# An antibody Fv against a Paenibacillus DinB family protein

A methionine on one of the target's helices offers a flexible, nonpolar side chain to the antibody's heavy-chain loops. The target is a DinB family protein from Paenibacillus, and the binder is an Fv made of VH and VL. Every structure and every verdict on binding here comes from computation, not measurement.

Target sequence: MSFSPCHSIARQMDMVFVGNHWHASLRDLLMAVPPEEAIARPSQGGHTIYELLHHLMYSAEEVTHRLRGRAGQWDEARSWVENPVSLSDEEWSRTIQKYEDTRQTFRDAAVQLGDEALLECPPERQSKYEIVQQLIHHEAFHAGQIAYLRRLHGKEALL

Starting Fv: VH: QVQLVQSGSEVKKPGASVTVSCKASGYNFKNLYMHWVRQAPGQGLEWIGWIVMGNSLKNYGQKFEDRVSMTRETSISTAYMELRSLRSDDTAVYYCLTTPLGSLEPLEYWGQGTLVTVSS VL: DIQMTQSPSTLSASVGDRVTITCRASQTIELYLAWYQQKPGKAPNILIYKLDNLQNGVPARFSGGGSGTEFTLTISGLQPDDFATYYCQQDSYRTYTFGQGTKVEIK

This is the structural model for those sequences.
Amino acid sequence: MSFSPCHSIARQMDMVFVGNHWHASLRDLLMAVPPEEAIARPSQGGHTIYELLHHLMYSAEEVTHRLRGRAGQWDEARSWVENPVSLSDEEWSRTIQKYEDTRQTFRDAAVQLGDEALLECPPERQSKYEIVQQLIHHEAFHAGQIAYLRRLHGKEALL
Amino acid sequence: QVQLVQSGSEVKKPGASVTVSCKASGYNFKNLYMHWVRQAPGQGLEWIGWIVMGNSLKNYGQKFEDRVSMTRETSISTAYMELRSLRSDDTAVYYCLTTPLGSLEPLEYWGQGTLVTVSS
Amino acid sequence: DIQMTQSPSTLSASVGDRVTITCRASQTIELYLAWYQQKPGKAPNILIYKLDNLQNGVPARFSGGGSGTEFTLTISGLQPDDFATYYCQQDSYRTYTFGQGTKVEIK
Repeated sequence: MSFSPCHSIARQMDMVFVGNHWHASLRDLLMAVPPEEAIARPSQGGHTIYELLHHLMYSAEEVTHRLRGRAGQWDEARSWVENPVSLSDEEWSRTIQKYEDTRQTFRDAAVQLGDEALLECPPERQSKYEIVQQLIHHEAFHAGQIAYLRRLHGKEALL
Repeated sequence: QVQLVQSGSEVKKPGASVTVSCKASGYNFKNLYMHWVRQAPGQGLEWIGWIVMGNSLKNYGQKFEDRVSMTRETSISTAYMELRSLRSDDTAVYYCLTTPLGSLEPLEYWGQGTLVTVSS
Repeated sequence: DIQMTQSPSTLSASVGDRVTITCRASQTIELYLAWYQQKPGKAPNILIYKLDNLQNGVPARFSGGGSGTEFTLTISGLQPDDFATYYCQQDSYRTYTFGQGTKVEIK
């Protein structure tokens, strides 16, 4: 079997979301979070799990547009949504589903490019491969923040 | 050790409903996916849906969306799968199976199976 | 839902043979793949999860591989205990889909 950068990218995305031998999956972390925990702000400040998930969604959508050849500019303010006062089970389930669908759309876009287009490096610009790698690292970084927020809530619940 | 014990076999007529129960022990019930899978005689495995026991998030296979309901009763660590409007081709062994949430290594446990026979 | 197609439907082999079962997905699934073994009258047992990870207690003669839409289960040195039906299974995001099965028969 020969190496394929676009399939390697898909595999790396799967390692973050489905998990690997080294860490728990982002999917399982999100499925374990009840709505009230998702919108709970840490006592010392910072983002909620709900805000982080939407930030990940925005990021994936923006990179997907770039892979499809559309111009777009990162907008930091748009990447952070307002934290809701309350969140139902149904609303939280739909949010997780939307994130999963967004990830799938991004994953499909990266694979559909094929290796040649992915590795093309225009003068003075990053290749699409490098941009996708940055998004994968970004997702892993925020998955770590989500995992840690869960521990903070657990410590307060005295486990 | 997780152990799943299902309700006994059922004989039903076309048009009826059946509910299969699955009682879990040996793990924190709230931290489980519970899946339902069936197997018709001489046929392959068919996924019906899953439910997360701790918060009742759930998803059903397209084929079953209109006829299946999955519920759970946390006080007795029991999951339920109801299949409505039964047809003869719903005759199958129905399995529950569970996978723990957040595990680094997936552990998978299967119930013993429940035979549902649909005949006129 | 993602469709999974297995080949062959039936495979005859001798003890000691190397056998390969193929599973094709209708779209790319990479790590969202598992393999199950089922013996007559028993519930299935997982052999391999996340493409190529052996479940604890599964003999090293079993291995998984592949990428994209084409995946394999290989048994190196078939044993009498390996006579069974094998299923691939995808675990994408919210849905699960099984292949139709491959029955391995000993000659």

The methionine is target M31. Numbering runs sequentially along each chain rather than following an antibody scheme. Each mutant is built on, and compared with, the best design so far, called the incumbent.

## The VL loops and CDR-H3

Is the VL L31Q and K50L mutant predicted to be worse at binding than the incumbent? In CDR-L1, L31 lies against target R11, D14 and M15. In CDR-L2, K50 touches target V18 and G19 and hydrogen-bonds to the V18 backbone.

Prediction: Yes, far worse, with no reliable pose. Glutamine makes a nonpolar contact polar, and leucine cannot supply lysine's hydrogen bond. Either could be responsible.

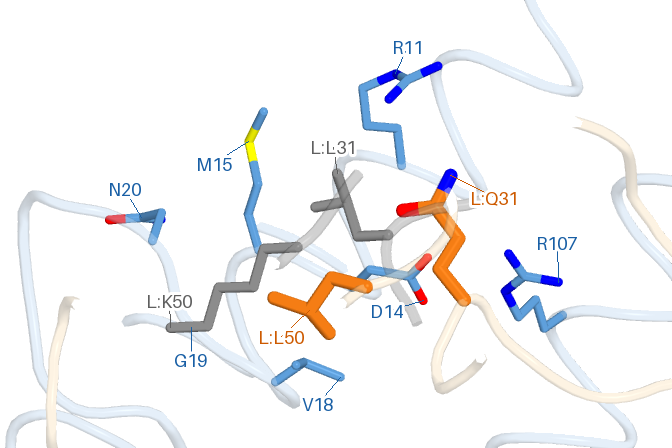
VL L31Q and K50L near target R11, D14, M15 and V18, with old side chains gray, new ones orange and target residues blue. Only one of the repeated predictions is pictured each time, with dashes for its possible hydrogen bonds; the text goes by what most predictions agree on, which may be fewer bonds.

Are VH P100G, L101M and G102P expected to harm binding? In CDR-H3, P100 grazes target D28, L101 rests on target M31 and A32, and the G102 backbone hydrogen-bonds to D28.

Prediction: Yes, likely very harmful, and no convincing complex emerges. Moving a proline and a glycine may reshape the loop, and proline has no backbone NH to offer an aspartate.

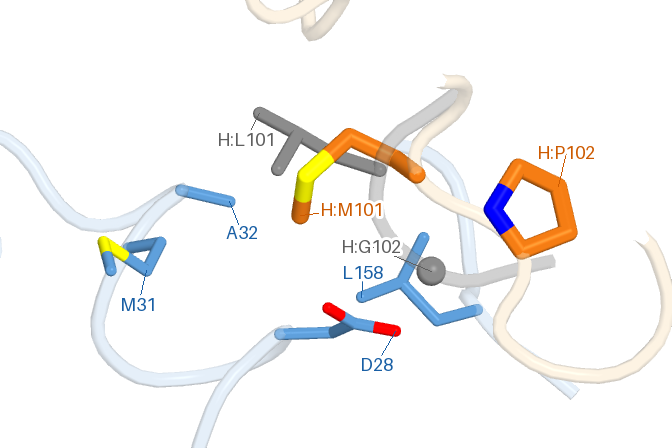
VH L101M and G102P near target D28, M31 and A32.

Do VH L101H and VL Y32L make the modelled association less stable? L101 covers target M31 and A32, while Y32 contacts target D14 and V18.

Prediction: Yes, much less stable, leaving the pose uncertain. Histidine may be too polar for its patch, or leucine may cover less surface than the tyrosine ring.

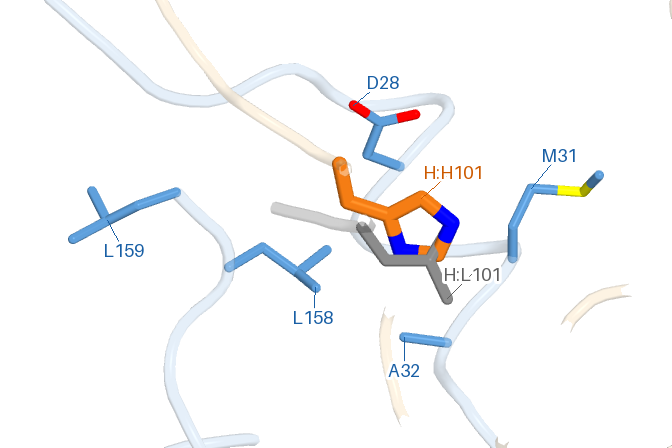
VH L101H near target D28, M31 and A32.

How does the VH L104Y and VL Y93M mutant compare in predicted affinity? L104 sits against target H23 and A24. Y93, in CDR-L3, touches target F17 and hydrogen-bonds to R103, Q104 and, through its backbone, R27.

Prediction: It falls far short and finds no dependable pose. Losing the aromatic ring at VL 93 or adding bulk at VH 104 could explain this.

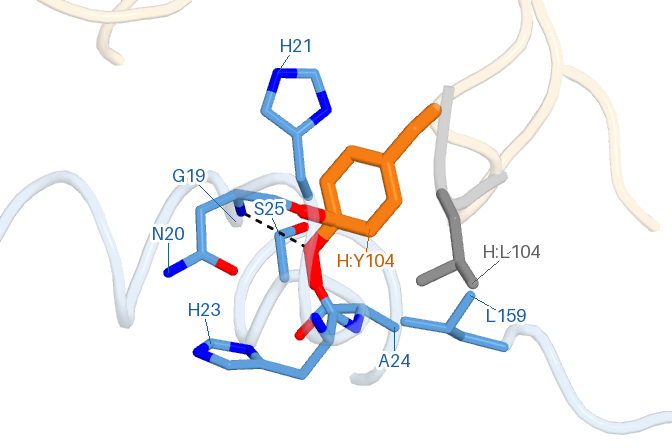
VH L104Y near target H21, H23 and A24.

Is the Fv predicted to bind better or worse after VL T28V and Y93W? The T28 backbone hydrogen-bonds to target R107, and Y93 lies by target F17, R103 and Q104.

Prediction: Better, and this mutant becomes the incumbent. V28 keeps the backbone bond and adds contact with target V111. W93 gives up tyrosine's hydrogen bonds for one to target E100 and spreads over F17, R27, M31 and I96. Broader nonpolar contact plausibly helps, though neither substitution is tested alone.

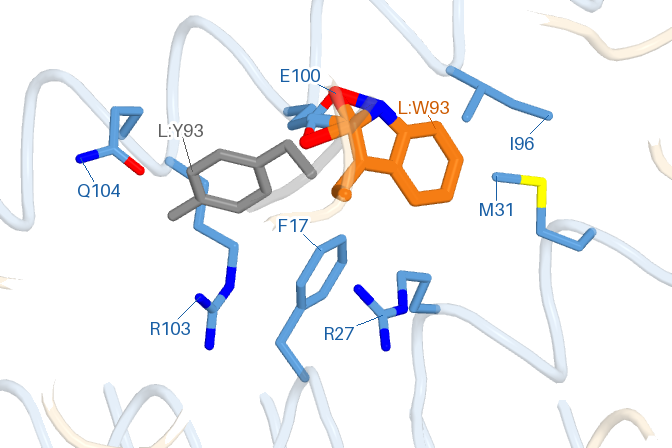
VL Y93W among target F17, R27, M31, I96 and E100.

True or false: VH N28F and G102K change computed binding very little. N28, in CDR-H1, only brushes target E156, while the G102 backbone bonds to target D28.

Prediction: False; binding deteriorates sharply, with no trustworthy pose. Lysine might seem to suit an aspartate, but this position may need glycine's small size or backbone freedom.

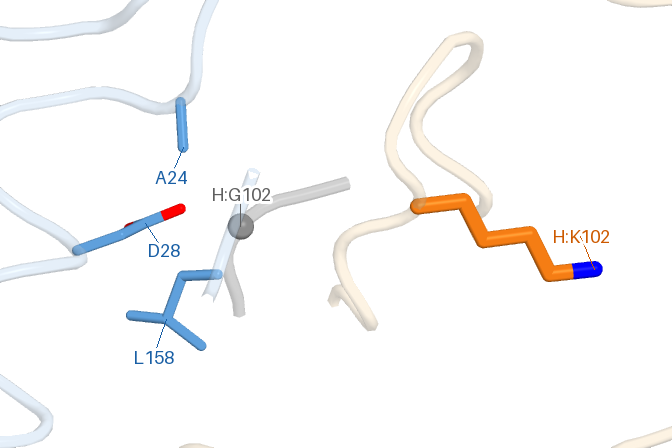
VH G102K, laid onto the earlier design's pose, near target A24 and D28.

Is the VH L104I and VL K50N mutant expected to be a weaker binder? In the incumbent, L104 contacts target H21 and H23, and K50 contacts target V18.

Prediction: Yes, far weaker, and its placement is unresolved. Asparagine may be too short to reach V18, although isoleucine's branching could also disturb CDR-H3.

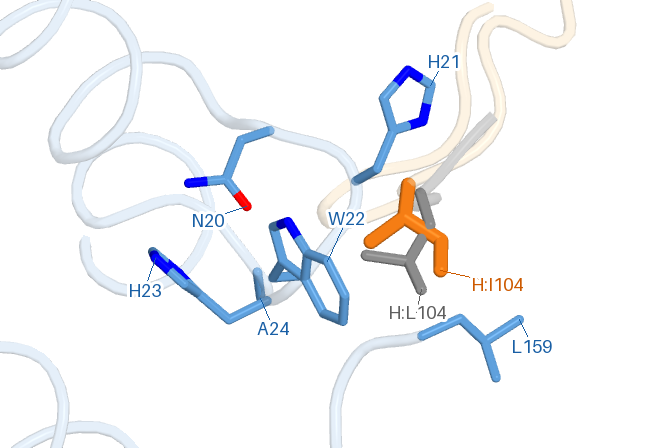
VH L104I near target H21, H23 and A24.

## Around target R27, D28 and M31

Are VH Y33H and VL I29Q likely to be harmful? Y33 hydrogen-bonds to target D28 and leans on M31. I29 has only glancing contact with target D14 and R107.

Prediction: No, likely beneficial, and both are carried forward. H33 keeps the M31 contact without the D28 bond, and the Q29 backbone bonds to R107. VH L101 also gains contact with M31, and VL V28 with target H7, so the benefit may come from neighbours settling closer.

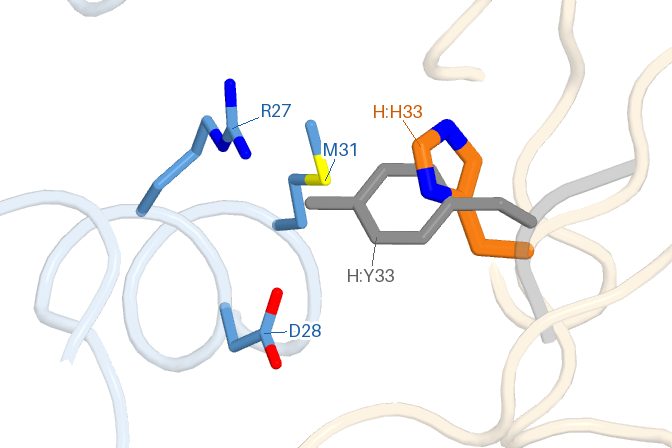
VH Y33H beside target R27, D28 and M31.

Do VH N55V and VL Y32I destabilize the modelled association? N55, in CDR-H2, hydrogen-bonds to the backbone of target M31, and Y32 spans target D14 and V18.

Prediction: Yes, greatly. V55 touches M31 without the bond, and I32 retains only V18. VL V28 loses target R107 and V111, and VL L31 loses R11. This loosening along CDR-L1 suggests that the tyrosine helps seat the loop.

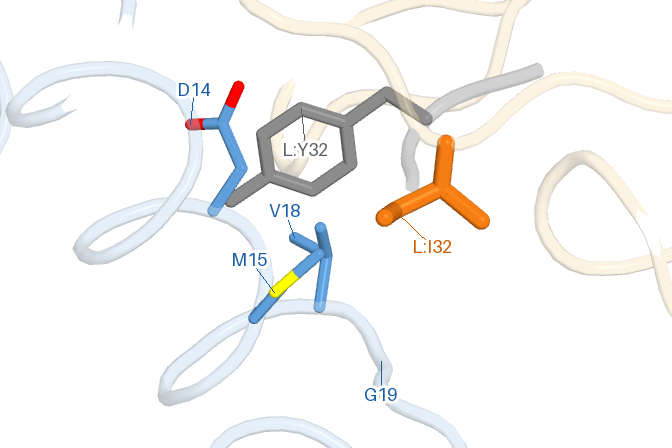
VL Y32I, with the old binder laid onto the new pose, near target D14, M15 and V18.

How does the computed affinity of the VH S103G and L104T mutant compare? S103 makes no lasting target contact, and L104 now rests on target L159.

Prediction: It matches the incumbent closely and is not adopted. G103 skims target D28 and T104 skims N20. A large nonpolar side chain seems unnecessary at VH 104.

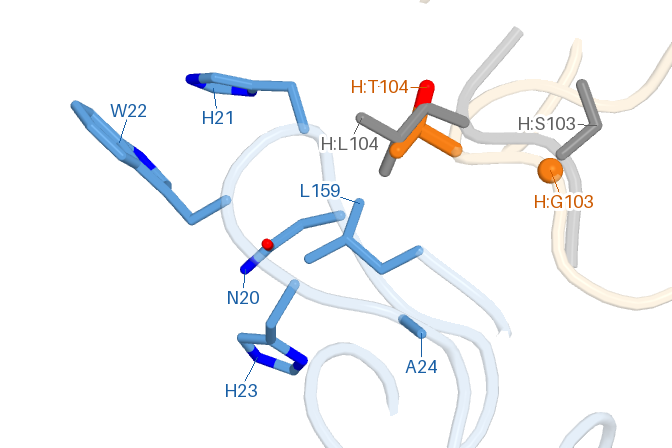
VH S103G and L104T near target N20, H23, A24 and L159.

Would predicted binding be better or worse after VH W50M, VH L104I and VL D91E? W50 has no consistent target contact, L104 touches target L159, and the D91 backbone bonds to target R27.

Prediction: Worse. M50 brushes target M31, I104 keeps L159, and E91 forms a salt bridge with R27 in place of the backbone bond. These contacts do not clearly explain the decline; removing tryptophan might weaken the Fv's internal packing.

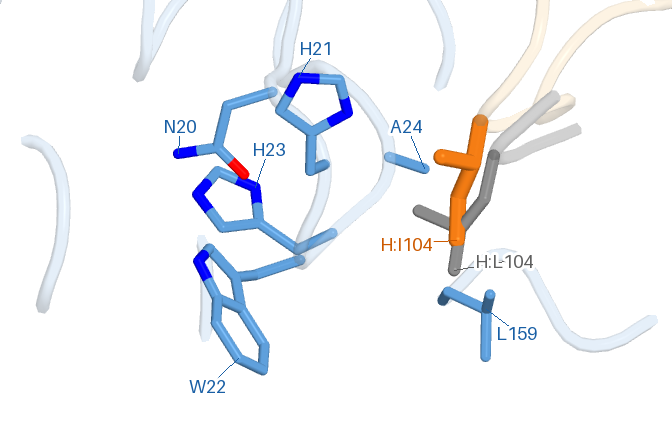
VH L104I near target H21, H23 and L159.

## CDR-H2 and the loops across from it

True or false: VH N55K with VL Y49I and S92T changes modelled binding very little. N55 bonds to the target M31 backbone, framework Y49 grazes target H21, and S92 has no stable contact.

Prediction: True, so the incumbent stays. K55 bonds to the backbones of target M31 and V33 and lies along M31 and I96, while VH S56 gains a bond to D89. I49 makes no steady contact, and T92 just reaches target R27. Extra hydrogen bonds bring no net gain, perhaps because they merely replace bonds to water.

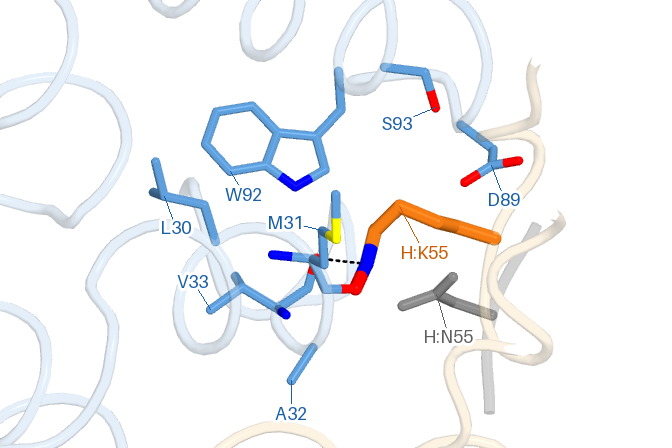
VH N55K near target M31, V33 and D89.

Is the mutant with VH N55I, VL V28T and VL W93Y predicted to be worse at binding? N55 bonds to the target M31 backbone, V28 contacts target H7, R107 and V111, and W93 now rests mainly on target E100.

Prediction: No, they are comparable, and the incumbent remains. I55 packs against M31, T28 holds its neighbours only loosely, and Y93 returns to target F17 and Q104. VH S56 gains a bond to target S93, while VL Q29 loses R107 and VL K50 loses V18. Gains in CDR-H2 may offset losses in VL.

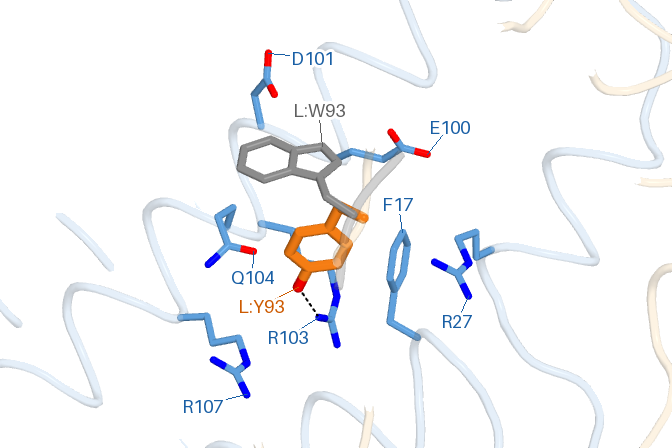
VL W93Y near target F17, E100 and Q104.

Are VH N55L, S103G and L104T expected to harm binding? N55 bonds to the target M31 backbone, S103 is largely free of the target, and L104 touches target L159.

Prediction: No, likely beneficial, making this the incumbent. L55 packs against M31, while G103 and T104 lightly touch target D28, H23 and A24. S103G and L104T together were neutral on the same incumbent, so N55L makes the difference in this background. Leucine's shape probably suits the methionine; mutants with valine or isoleucine here bring no gain, though they carry other substitutions.

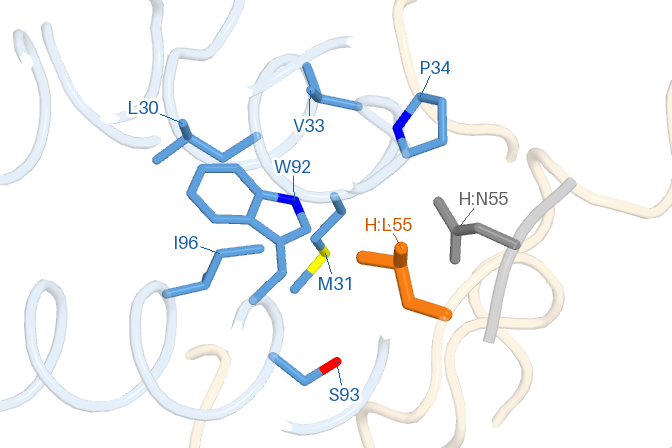
VH N55L near target L30, M31, V33 and I96.

## CDR-L1, CDR-L2 and CDR-H3

Do VL V28Q and N53Y make the computed association less stable? V28 lies against target H7 and V111 with its backbone bonded to R107. N53 hydrogen-bonds to target H21.

Prediction: Yes, less stable. Q28 bonds to R107 and retains V111 but loses H7. Y53 rests against target N20 and H21 without the hydrogen bond. Either exchange may be a poorer fit.

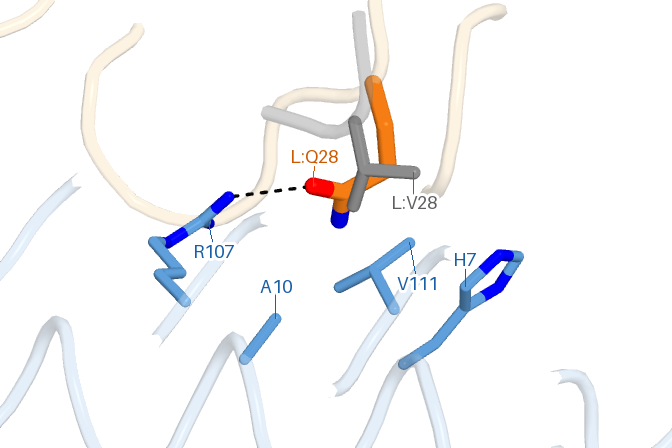
VL V28Q near target H7, R107 and V111.

How does the VH P100W and L101A mutant compare in predicted affinity? P100 brushes target D28, while L101 covers D28, M31 and A32.

Prediction: It falls short. W100 finds no lasting contact, and A101 only grazes D28. VL S67 and D91 also lose their bonds to target H7 and R27. Alanine is probably too small to cover M31, and replacing proline may alter the loop.

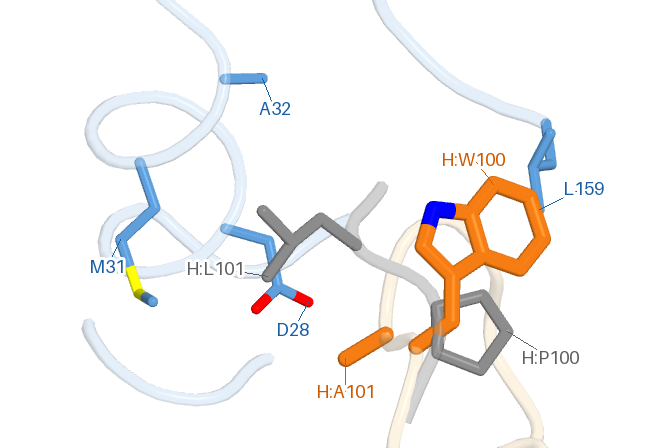
VH P100W and L101A near target D28, M31 and A32.

Is the Fv predicted to bind better or worse after VH L57I, VH T104F and VL E30T? L57 contacts target M31 and S93, and T104 skims target H23 and A24. E30 lies by target H7 and A10 and forms a salt bridge with R11.

Prediction: Far worse. I57 adds target I96, F104 reaches H21, W22 and H23, and T30 bonds to D14 but loses H7 and the salt bridge. VH H33 loses M31, and VL V28 loses R107 and V111. The missing charge or the bulky ring may shift the Fv off its established contacts.

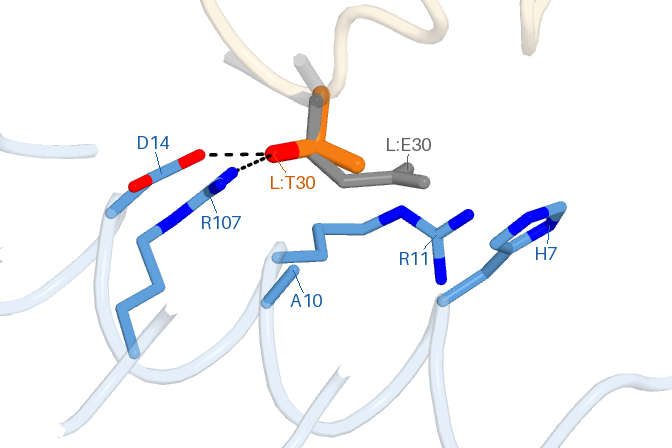
VL E30T near target H7, A10, R11 and D14.

## The interface as a whole

The best design carries VH Y33H, N55L, S103G and L104T with VL T28V, I29Q and Y93W. It is predicted to bind far better than the starting Fv, with moderate confidence in the modelled interface.

Final Fv: VH: QVQLVQSGSEVKKPGASVTVSCKASGYNFKNLHMHWVRQAPGQGLEWIGWIVMGLSLKNYGQKFEDRVSMTRETSISTAYMELRSLRSDDTAVYYCLTTPLGGTEPLEYWGQGTLVTVSS VL: DIQMTQSPSTLSASVGDRVTITCRASQVQELYLAWYQQKPGKAPNILIYKLDNLQNGVPARFSGGGSGTEFTLTISGLQPDDFATYYCQQDSWRTYTFGQGTKVEIK

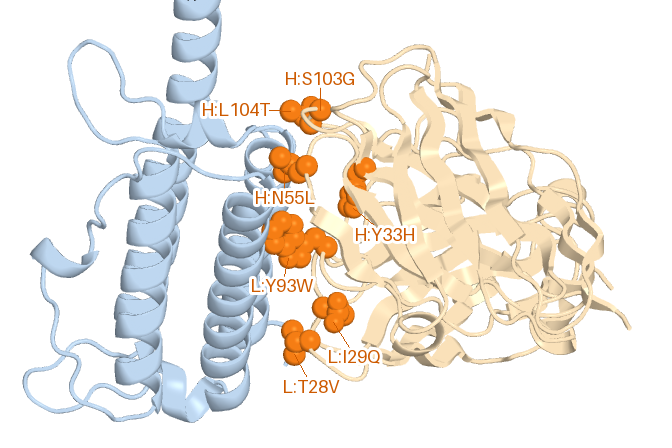
The final complex, with the target pale blue, the binder pale orange and side chains that differ from the start as orange spheres.

The predictions favor a largely nonpolar enclosure for target M31, built from VH H33, V52, L55, L57 and L101. Leucine at VH 55 has the most direct support. An aromatic residue at VL 93 reaches the same patch and target F17; the best design uses tryptophan, though tyrosine remains plausible. VH G102 bonds to target D28 through its backbone, and a small residue suffices at VH 104.

On the VL side, they favor compact, nonpolar V28 by target V111, acidic E30 facing R11, nonpolar L31 by M15, and aromatic Y32 and long, basic K50 around V18. VL D91 bonds to target R27, and VL R94 pairs with target E100 and D101.

They disfavor replacing VH G102, shrinking VH L101 or making it polar, putting an aromatic ring at VH 104, and trading VL Y32 or K50 for shorter side chains. These warnings come from combined substitutions, so the blame at any single position remains an inference.